Nanobody variants against a DUF1795 domain-containing protein

Target, a DUF1795 domain-containing protein from Cystobacterineae: MTTPNLIKHGALRLSLPEGWLDASQVVAVGPEERGFRPNLVVSIEPLRPGETLAQFTQRSLVHLRRLEGFSLAEERAATFGPHQGVLREYTFRIQGVLMAQYQFQILQNSVGYSFTYCQLPEKMAATRAVAEQFFATAQVSANPELAVSRVNTVLGARW

Starting nanobody: EVQVVESGGGLVQPGGSLRLSCAASGFTFGDSVLDVGWYRQAPGNQHERVAIISISGFTKYPDSVKGRFTISRDNAKNTGYLQMNSLKSEDTAVYYCATTKLNRDGEIDTYWGQGTQVTVSS

Backbone model:
């Protein structure tokens, strides 16, 4: 009998049945502009043993290519603060509305982290620096007790 | 002893073509080379990226060379290439290959070649 997985979020503790996985995401939303709030979603995925950053990022791209009207504008290695990974920028449509995303993927201790900034396409060039500050200042600690309490802290009292 | 070596530069007339090569030594391209890039520097100018090819095969070019330059890689030969067509005098520069590799310790390292001179003379 294995110990059940536990989701911890502040004071919340949620025991998961056998075979259920924690698929929690961290979501931050920015100020509203013309009916849209830019946002950052951090997805956390435990990876298979030996899965490389290249394999993780390539399988993510397979799923992204299914988005309506997907168009890749940039993909390269990148470093932001202490984090090294793969950076990608792309556009796609949600119900006909063109959207842009700026995504940075890293791998640490067999866990994949995807930082996805979503913005209106015409605003992306002017606001990319906001996303890059999130990427650079994110902290991924090896000590779970210290890291858990800080994962949900809103980054950037300054932008 | 990890290194990359450029070759294929030289003197060419306007409108001509050159194919630059970027050969890796001491490593394989495999899934550890995240991207290969070509950069150029003319006297008095900063480095300009003229092509990149990512691990997924995505390519990107600045407007100054788009449609004339093509980057590719050959995994069997551990070599990247830059095909330069319709060359202009403003393409005259030293061209550098950069390979960006994710190492076992999680660090990303970029290995630069020595540069190869391309001269387009009218």
């Amino acid at each position: 009998m294995t110990t059940p997985n536990l989701i911890k979020h502040g004071a919340l503790r949620l025991s998961l049945p056998e075979g259920w996985l924690d698929a929690s995401q961290v979501v931050a939303v920015g100020p509203e502009e013309r009916g849209f709030r830019p946002n950052l979603v951090v997805s956390i995925e435990p990876l298979r043993p030996g899965e490389t950053l290249a394999q993780f990022t390539q399988r993510s791209l397979v799923h992204l290519r299914r988005l309506e009207g997907f168009s890749l504008a940039e993909e390269r290695a990148a470093t932001f603060g202490p984090h090294q990974g793969v950076l990608r920028e792309y556009t796609f449509r949600i119900q006909g509305v063109l959207m842009a995303q700026y995504q940075f993927q890293i791998l640490q201790n067999s866990v994949g982290y995807s930082f996805t900034y979503c913005q209106l396409p015409e605003k992306m060039a002017a606001t990319r620096a906001v996303a890059e500050q999130f990427f650079a200042t994110a902290q991924v600690s090896a000590n779970p007790e210290l890291a858990v309490s800080r994962v949900n802290t809103v980054l950037g009292a300054r932008w | 002893e990890v290194q990359v070596v450029e070759s294929g530069g030289g003197l060419v007339q306007p409108g001509g073509s050159l194919r630059l090569s970027c050969a890796a030594s001491g490593f394989t391209f495999g899934d550890s080379v995240l991207d290969v890039g070509w950069y150029r520097q003319a006297p008095g100018n900063q480095h300009e990226r003229v092509a990149i090819i990512s691990i997924s095969g995505f390519t990107k070019y600045p407007d100054s060379v788009k449609g004339r330059f093509t980057i590719s890689r050959d995994n069997a030969k551990n070599t990247g290439y830059l095909q330069m067509n319709s060359l202009k005098s403003e393409d005259t520069a030293v061209y550098y290959c950069a390979t960006t590799k994710l190492n076992r310790d999680g660090e990303i390292d970029t290995y630069w070649g020595q540069g190869t001179q391309v001269t387009v003379s009218s």

The site centres on the target's strand from Leu72 to Thr79, where charged Glu74, Glu75 and Arg76 give way to small, nonpolar Ala77 and Ala78. Nearby are its Gln84 and Gly85, and a helical stretch bearing Leu53, Ala54 and Gln58. The binder's CDR2 faces the charged end, CDR1 the middle and CDR3 the nonpolar end. Numbering is sequential along each chain and follows no antibody scheme.

All structures and outcomes here are computational predictions, not assay results. Each variant is built on the current lead, the best design up to that point.

1. N103Y replaces a CDR3 asparagine that has no steady contact with the target. With this change, the predicted association improves, and the variant becomes the current lead. Tyr103 makes no lasting contact either, so the contacts do not explain the gain.

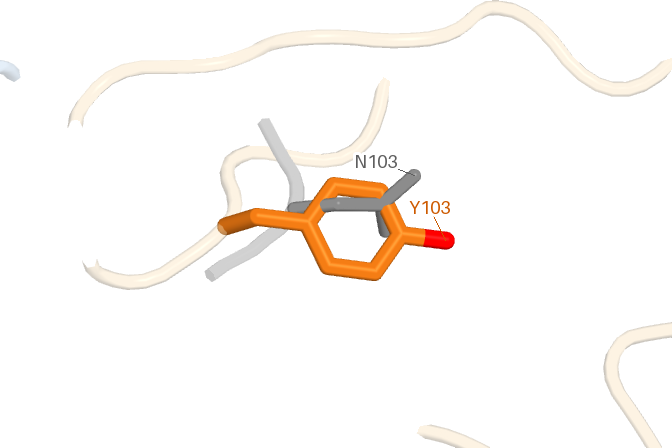
N103Y, with the old side chain gray and the new one orange; target residues, blue in close-ups, are too distant to be drawn here. Throughout, dashed lines are the polar contacts of just the one model drawn; some don't hold up in repeat predictions, and the text doesn't count them.

2. D31Y+F58E changes CDR1 Asp31, which grazes target Ala54 and Gln55, and CDR2 Phe58, which lies along target Leu72 to Glu75. Relative to the current lead, the pair makes a far poorer predicted binder and is dropped. The variant cannot be placed reliably on the target. A likely cause is the exchange of a packing ring for a negative charge beside two target glutamates, though D31Y may contribute.

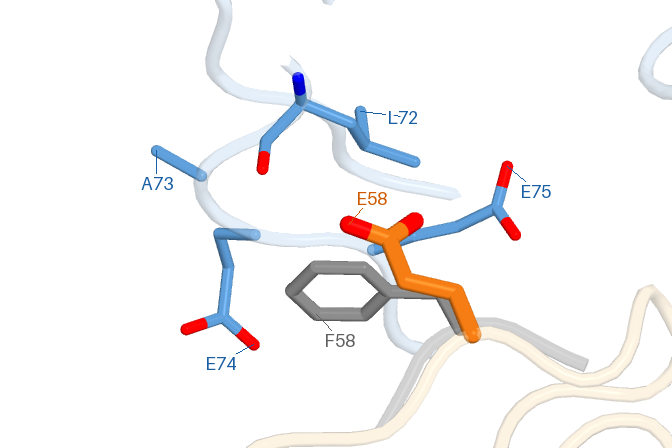
F58E, laid onto the earlier design's pose, beside target Leu72, Ala73, Glu74 and Glu75.

3. I55L+I108W changes CDR2 Ile55, which rests on target Gln58, and CDR3 Ile108, which meets target Gln84 through packing and a backbone hydrogen bond. Introduce both and predicted binding improves, so both are carried forward. Leu55 adds target Ala54, while Trp108 keeps the hydrogen bond and also covers target Ala77 and Ala78. Binder Asp35 gains packing on target Ala77, and binder Arg49 loses its salt bridge to target Glu74. Broader nonpolar contact plausibly outweighs that loss, but neither change can be credited alone.

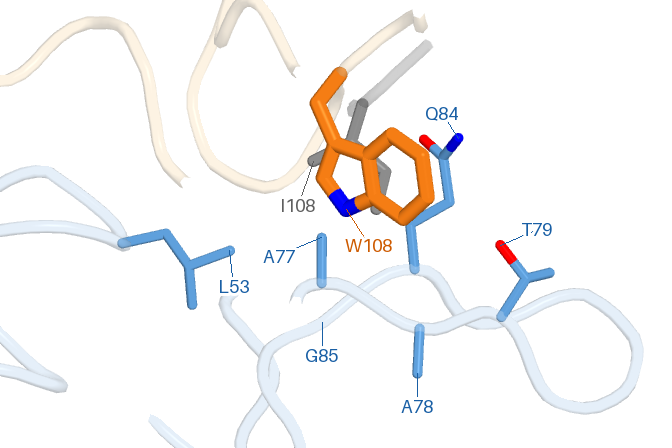
I108W among target Leu53, Ala77, Ala78, Gln84 and Gly85.

4. L102M changes a CDR3 leucine that sits against target Leu53 and Ala54. When it is modelled, the complex is destabilized, and leucine stays. Met102 touches target Thr52 and Leu53 but leaves Ala54, and the salt bridge from binder Arg49 returns without rescuing the variant. A compact, branched side chain may fit this helix better than flexible methionine.

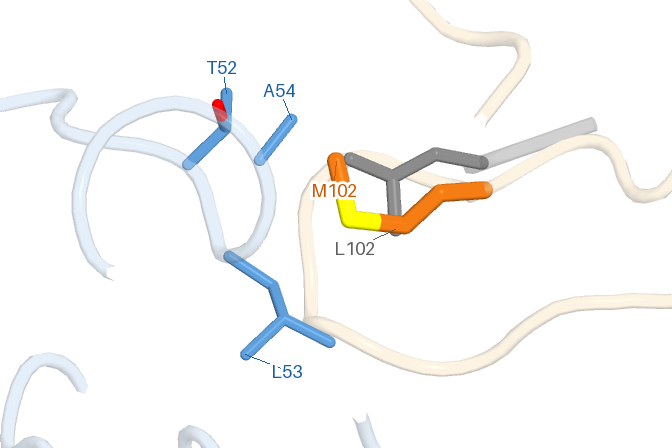
L102M beside target Thr52, Leu53 and Ala54.

5. D35Q changes a CDR1 aspartate that contacts target Arg76 and Ala77 and hydrogen-bonds to the latter's backbone. Per the model, it probably impairs recognition, and it is not kept. Gln35 makes the same contacts, but binder Leu34 and Thr100 both lose target Ala77. The longer side chain may hold its neighbours off the strand, and it also gives up a negative charge next to the target's arginine.

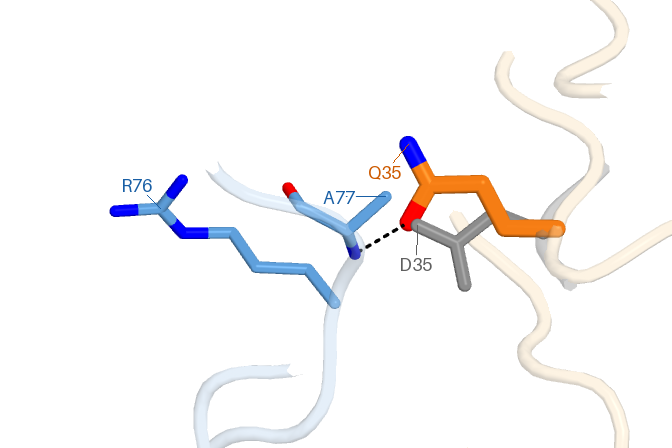
D35Q beside target Arg76 and Ala77.

6. T100Y+L102F changes two CDR3 residues: Thr100, against target Ala77, and Leu102, against target Leu53 and Ala54. With the pair, the predicted association deteriorates, and the current lead stands. Tyr100 still reaches only target Ala77, and Phe102 keeps only target Leu53. The rings seem to add bulk without finding new partners, and position 102 loses target Ala54 just as it does with methionine.

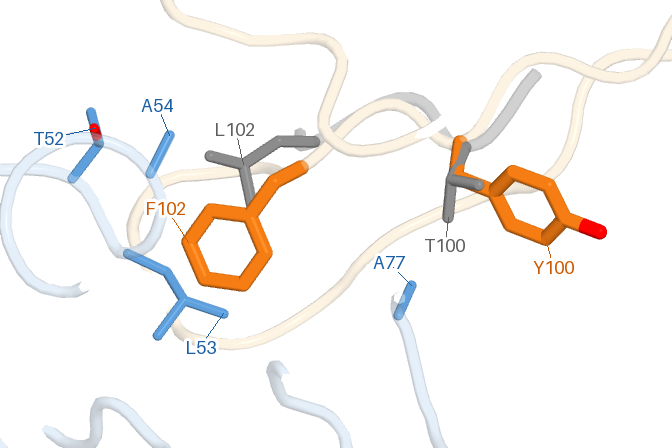
T100Y+L102F near target Thr52, Leu53, Ala54 and Ala77.

7. D35Q+W108I changes binder Asp35, on target Arg76 and Ala77, and binder Trp108, on target Ala77, Ala78 and Gln84. The result is predicted to be a much poorer binder than the current lead and is set aside. No dependable bound arrangement emerges. The decline exceeds that of D35Q alone, which suggests that the ring at 108 helps secure the interface.

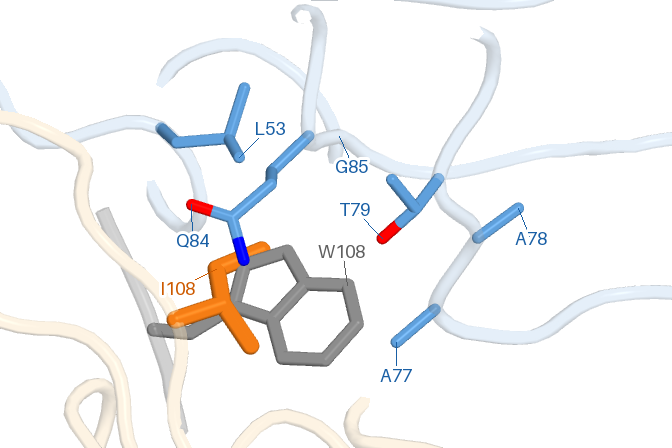
W108I among target Leu53, Ala77, Ala78, Gln84 and Gly85.

8. K101H+W108F changes CDR3 Lys101, which has no steady target contact, and Trp108, which covers target Ala77, Ala78 and Gln84. Introducing them improves computed binding, and this variant becomes the current lead. Phe108 keeps the tryptophan's contacts and adds target Leu53 and Gly85, while binder Asp105 gains a backbone-to-backbone hydrogen bond with target Leu53. The smaller ring probably lets the loop settle closer. His101 does not engage the target, but an indirect contribution remains possible.

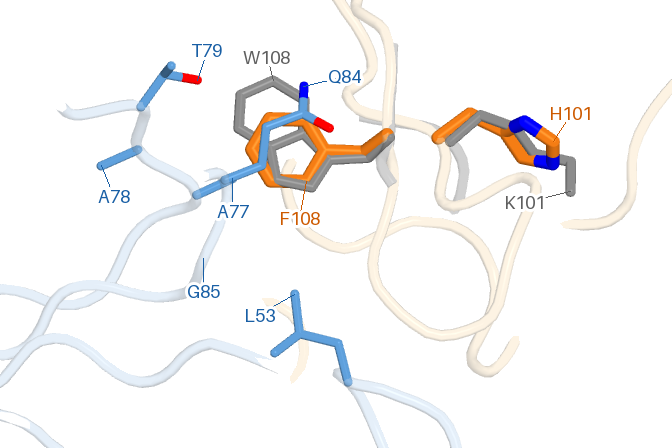
K101H+W108F, with target Leu53, Ala77, Ala78, Gln84 and Gly85.

9. G106I+F108L changes CDR3 Gly106, which brushes target Leu53, Gln84 and Leu107, and Phe108, seated among target Leu53, Ala77, Ala78, Gln84 and Gly85. The modelled complex is strongly destabilized, and neither change is kept. The binder's position becomes uncertain. Isoleucine may crowd a loop that relies on glycine's small size, and leucine may cover less surface than the ring.

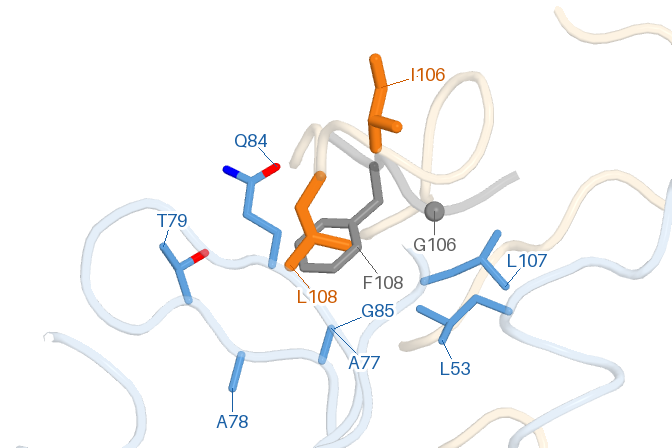
G106I+F108L near target Leu53, Ala77, Ala78, Gln84 and Leu107.

10. L34I+S56T changes CDR1 Leu34, against target Ala54 and Ala77, and CDR2 Ser56, which hydrogen-bonds to target Glu75. Per the model, the pair greatly impairs recognition, so it is dropped. Ile34 loses target Ala54, while Thr56 keeps the bond and adds packing on target Gln58, Leu61 and Glu75. In CDR3, Leu102 and Asp105 lose their links to target Leu53, and Phe108 loses target Ala78. Either new beta-branched side chain could shift the binder at CDR3's expense.

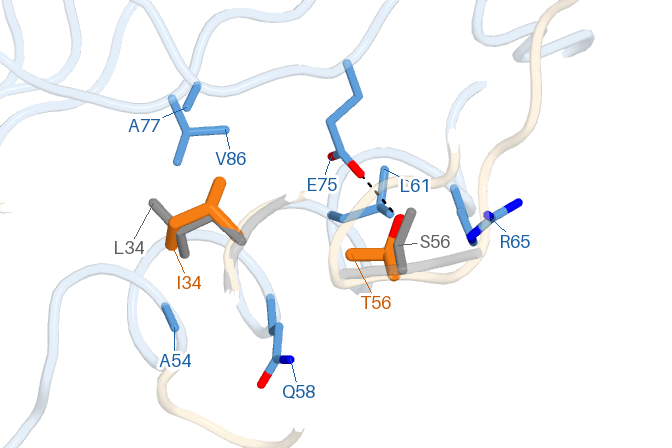
L34I+S56T near target Ala54, Gln58, Leu61, Glu75 and Ala77.

11. S56T+F108G changes binder Ser56, bonded to target Glu75, and binder Phe108, on the patch around target Ala77 and Gly85. With these changes, the predicted association deteriorates sharply, and the current lead stays. Thr56 again adds packing, but Gly108 retains only its backbone bond to target Gln84. Binder Asp105 loses its bond to target Leu53, although binder Leu102 picks up target Gln84. Leaving the patch uncovered is a likely cost, and the threonine may be another.

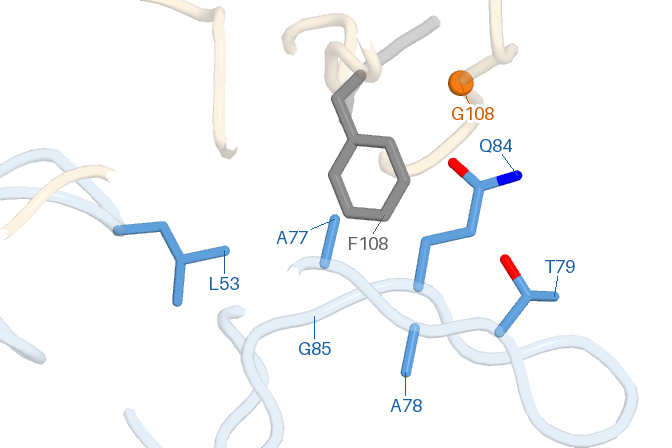
F108G among target Leu53, Ala77, Ala78, Gln84 and Gly85.

12. S56T+D105G changes the same serine and CDR3 Asp105, which touches target Thr52 and Leu107 and shares a backbone bond with target Leu53. Relative to the current lead, this makes a far weaker predicted binder, which is not kept. Thr56 holds its bond and leans on target Leu61 and Glu75, while Gly105 has no steady contact. Glycine may loosen the loop. However, threonine at 56 accompanies a large decline with three different partners, so it is also suspect.

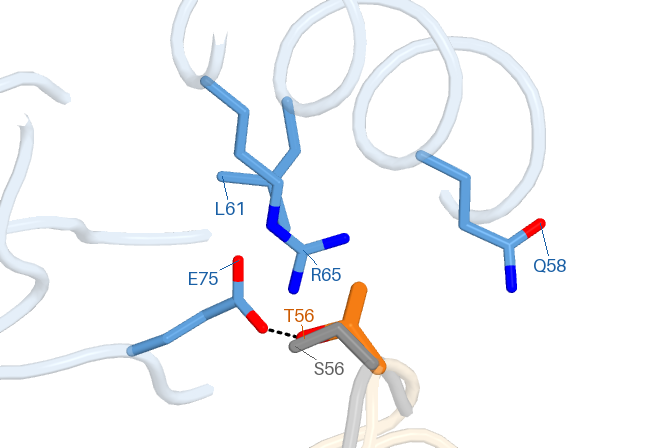
S56T beside target Gln58, Leu61, Arg65 and Glu75.

13. D35Q+F108I changes binder Asp35, on target Arg76 and Ala77, and binder Phe108, on the adjoining nonpolar patch. Introduce both and computed binding declines steeply, so neither is retained. The model cannot settle on a placement. As in variant 7, weakening two holds around target Ala77 seems to cost more than D35Q alone.

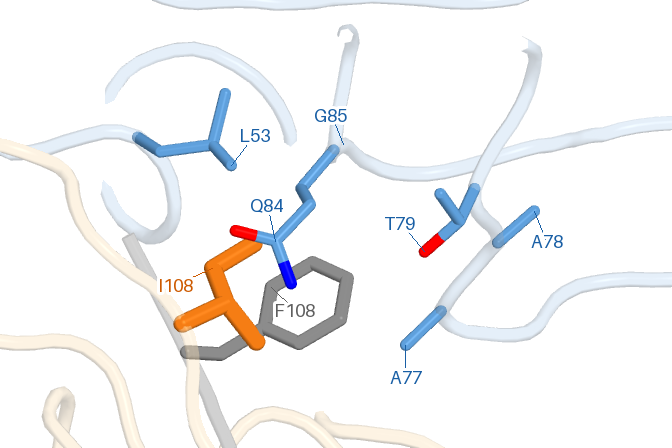
F108I beside target Leu53, Ala77, Ala78, Gln84 and Gly85.

14. D105L+F108I changes two CDR3 residues that both meet target Leu53, Asp105 through its backbone and Phe108 by packing. When the pair is modelled, the complex is severely destabilized, and the current lead stands. There is no reliable structure from which to read contacts. Disturbing both supports may unseat the loop.

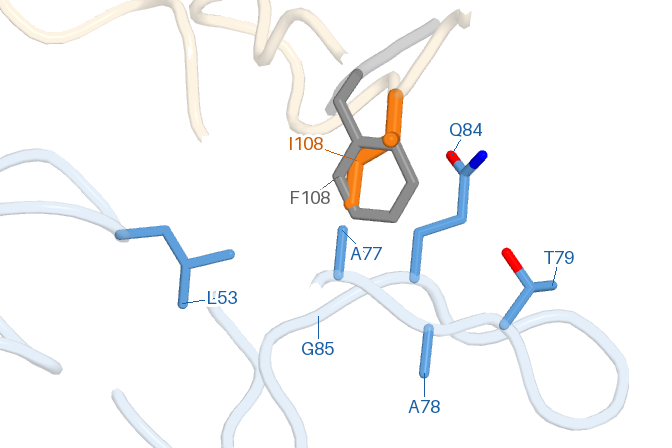
F108I near target Leu53, Ala77, Ala78, Thr79 and Gln84.

15. E107T+F108I changes CDR3 Glu107, which only skims target Gln84, and its closely packed neighbour Phe108. Per the model, recognition is greatly impaired, and the pair is dropped. Thr107 remains peripheral, while Ile108 keeps target Gln84 and Gly85 but misses Leu53, Ala77 and Ala78. Binder Asp105 loses its backbone bond, and contact with target Ala54 passes from binder Leu34 to Leu102. The missing ring is the likelier cause, although it is not tested alone.

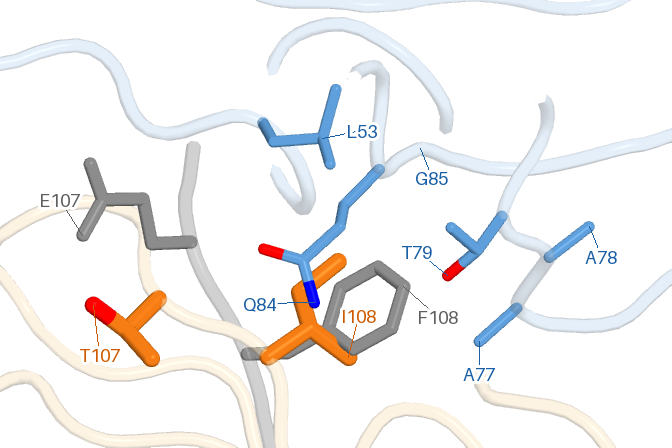
E107T+F108I near target Leu53, Ala77, Ala78, Gln84 and Gly85.

16. S54D+F58Y changes CDR2 Ser54, which touches and hydrogen-bonds to target Glu75, and Phe58, which lies along target Leu72 to Glu75. With both, the predicted association deteriorates heavily, and neither is kept. The binder has no well-defined position. Aspartate would plausibly repel the glutamate that serine bonds to, and the effect of tyrosine's hydroxyl cannot be separated from that.

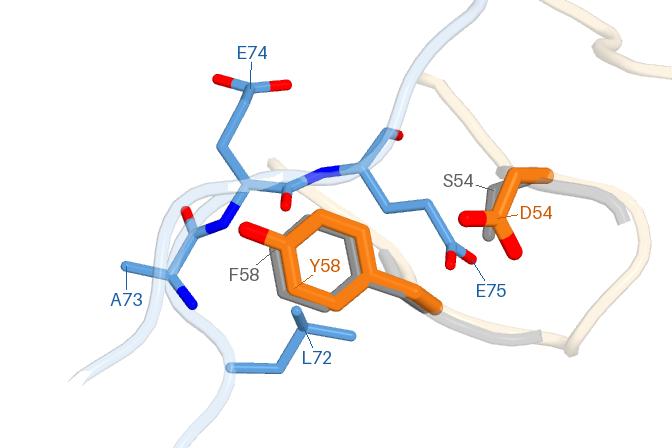
S54D+F58Y, laid onto the earlier design's pose, beside target Leu72, Ala73, Glu74 and Glu75.

The best design overall is variant 8, which differs from the start by I55L+K101H+N103Y+I108F. It is predicted to bind far better than the start, with moderate confidence in the modelled interface.

Final sequence: EVQVVESGGGLVQPGGSLRLSCAASGFTFGDSVLDVGWYRQAPGNQHERVAIISLSGFTKYPDSVKGRFTISRDNAKNTGYLQMNSLKSEDTAVYYCATTHLYRDGEFDTYWGQGTQVTVSS

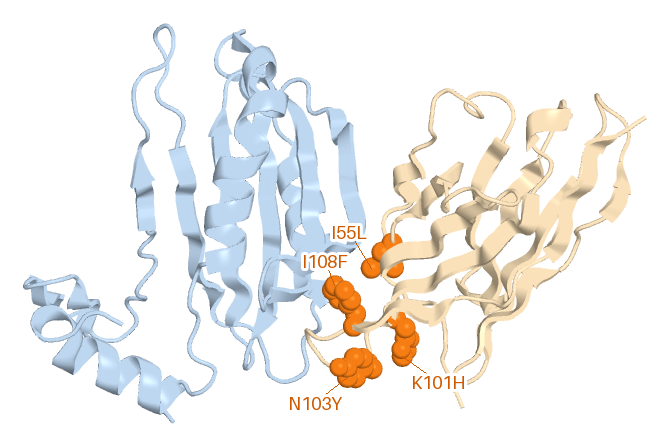
The whole final complex, with the target pale blue, the binder pale orange and side chains that differ from the start as orange spheres.

The predictions favor an aromatic ring at binder position 108, with phenylalanine in the best design covering target Leu53, Ala77, Ala78, Gln84 and Gly85. Around it, they favor binder Leu102 and Asp105 at target Leu53, small residues at 100 and 106, and a short, acidic Asp35 beside target Arg76. Binder leucines at 34 and 55 cover target Ala54. At the charged end, the binder's Ser54 and Ser56 offer small, neutral hydroxyls to target Glu75, its Phe58 lies along the strand, and its Lys60 pairs with target Glu74. Binder Tyr103 is favored for reasons the contacts do not show.

The predictions disfavor glutamine at binder position 35 and methionine at 102. On the weaker evidence of paired changes, they also disfavor acids at 54 or 58, beta-branching at 34 or 56, added bulk at 100, 102 or 106, and a non-aromatic residue at 108.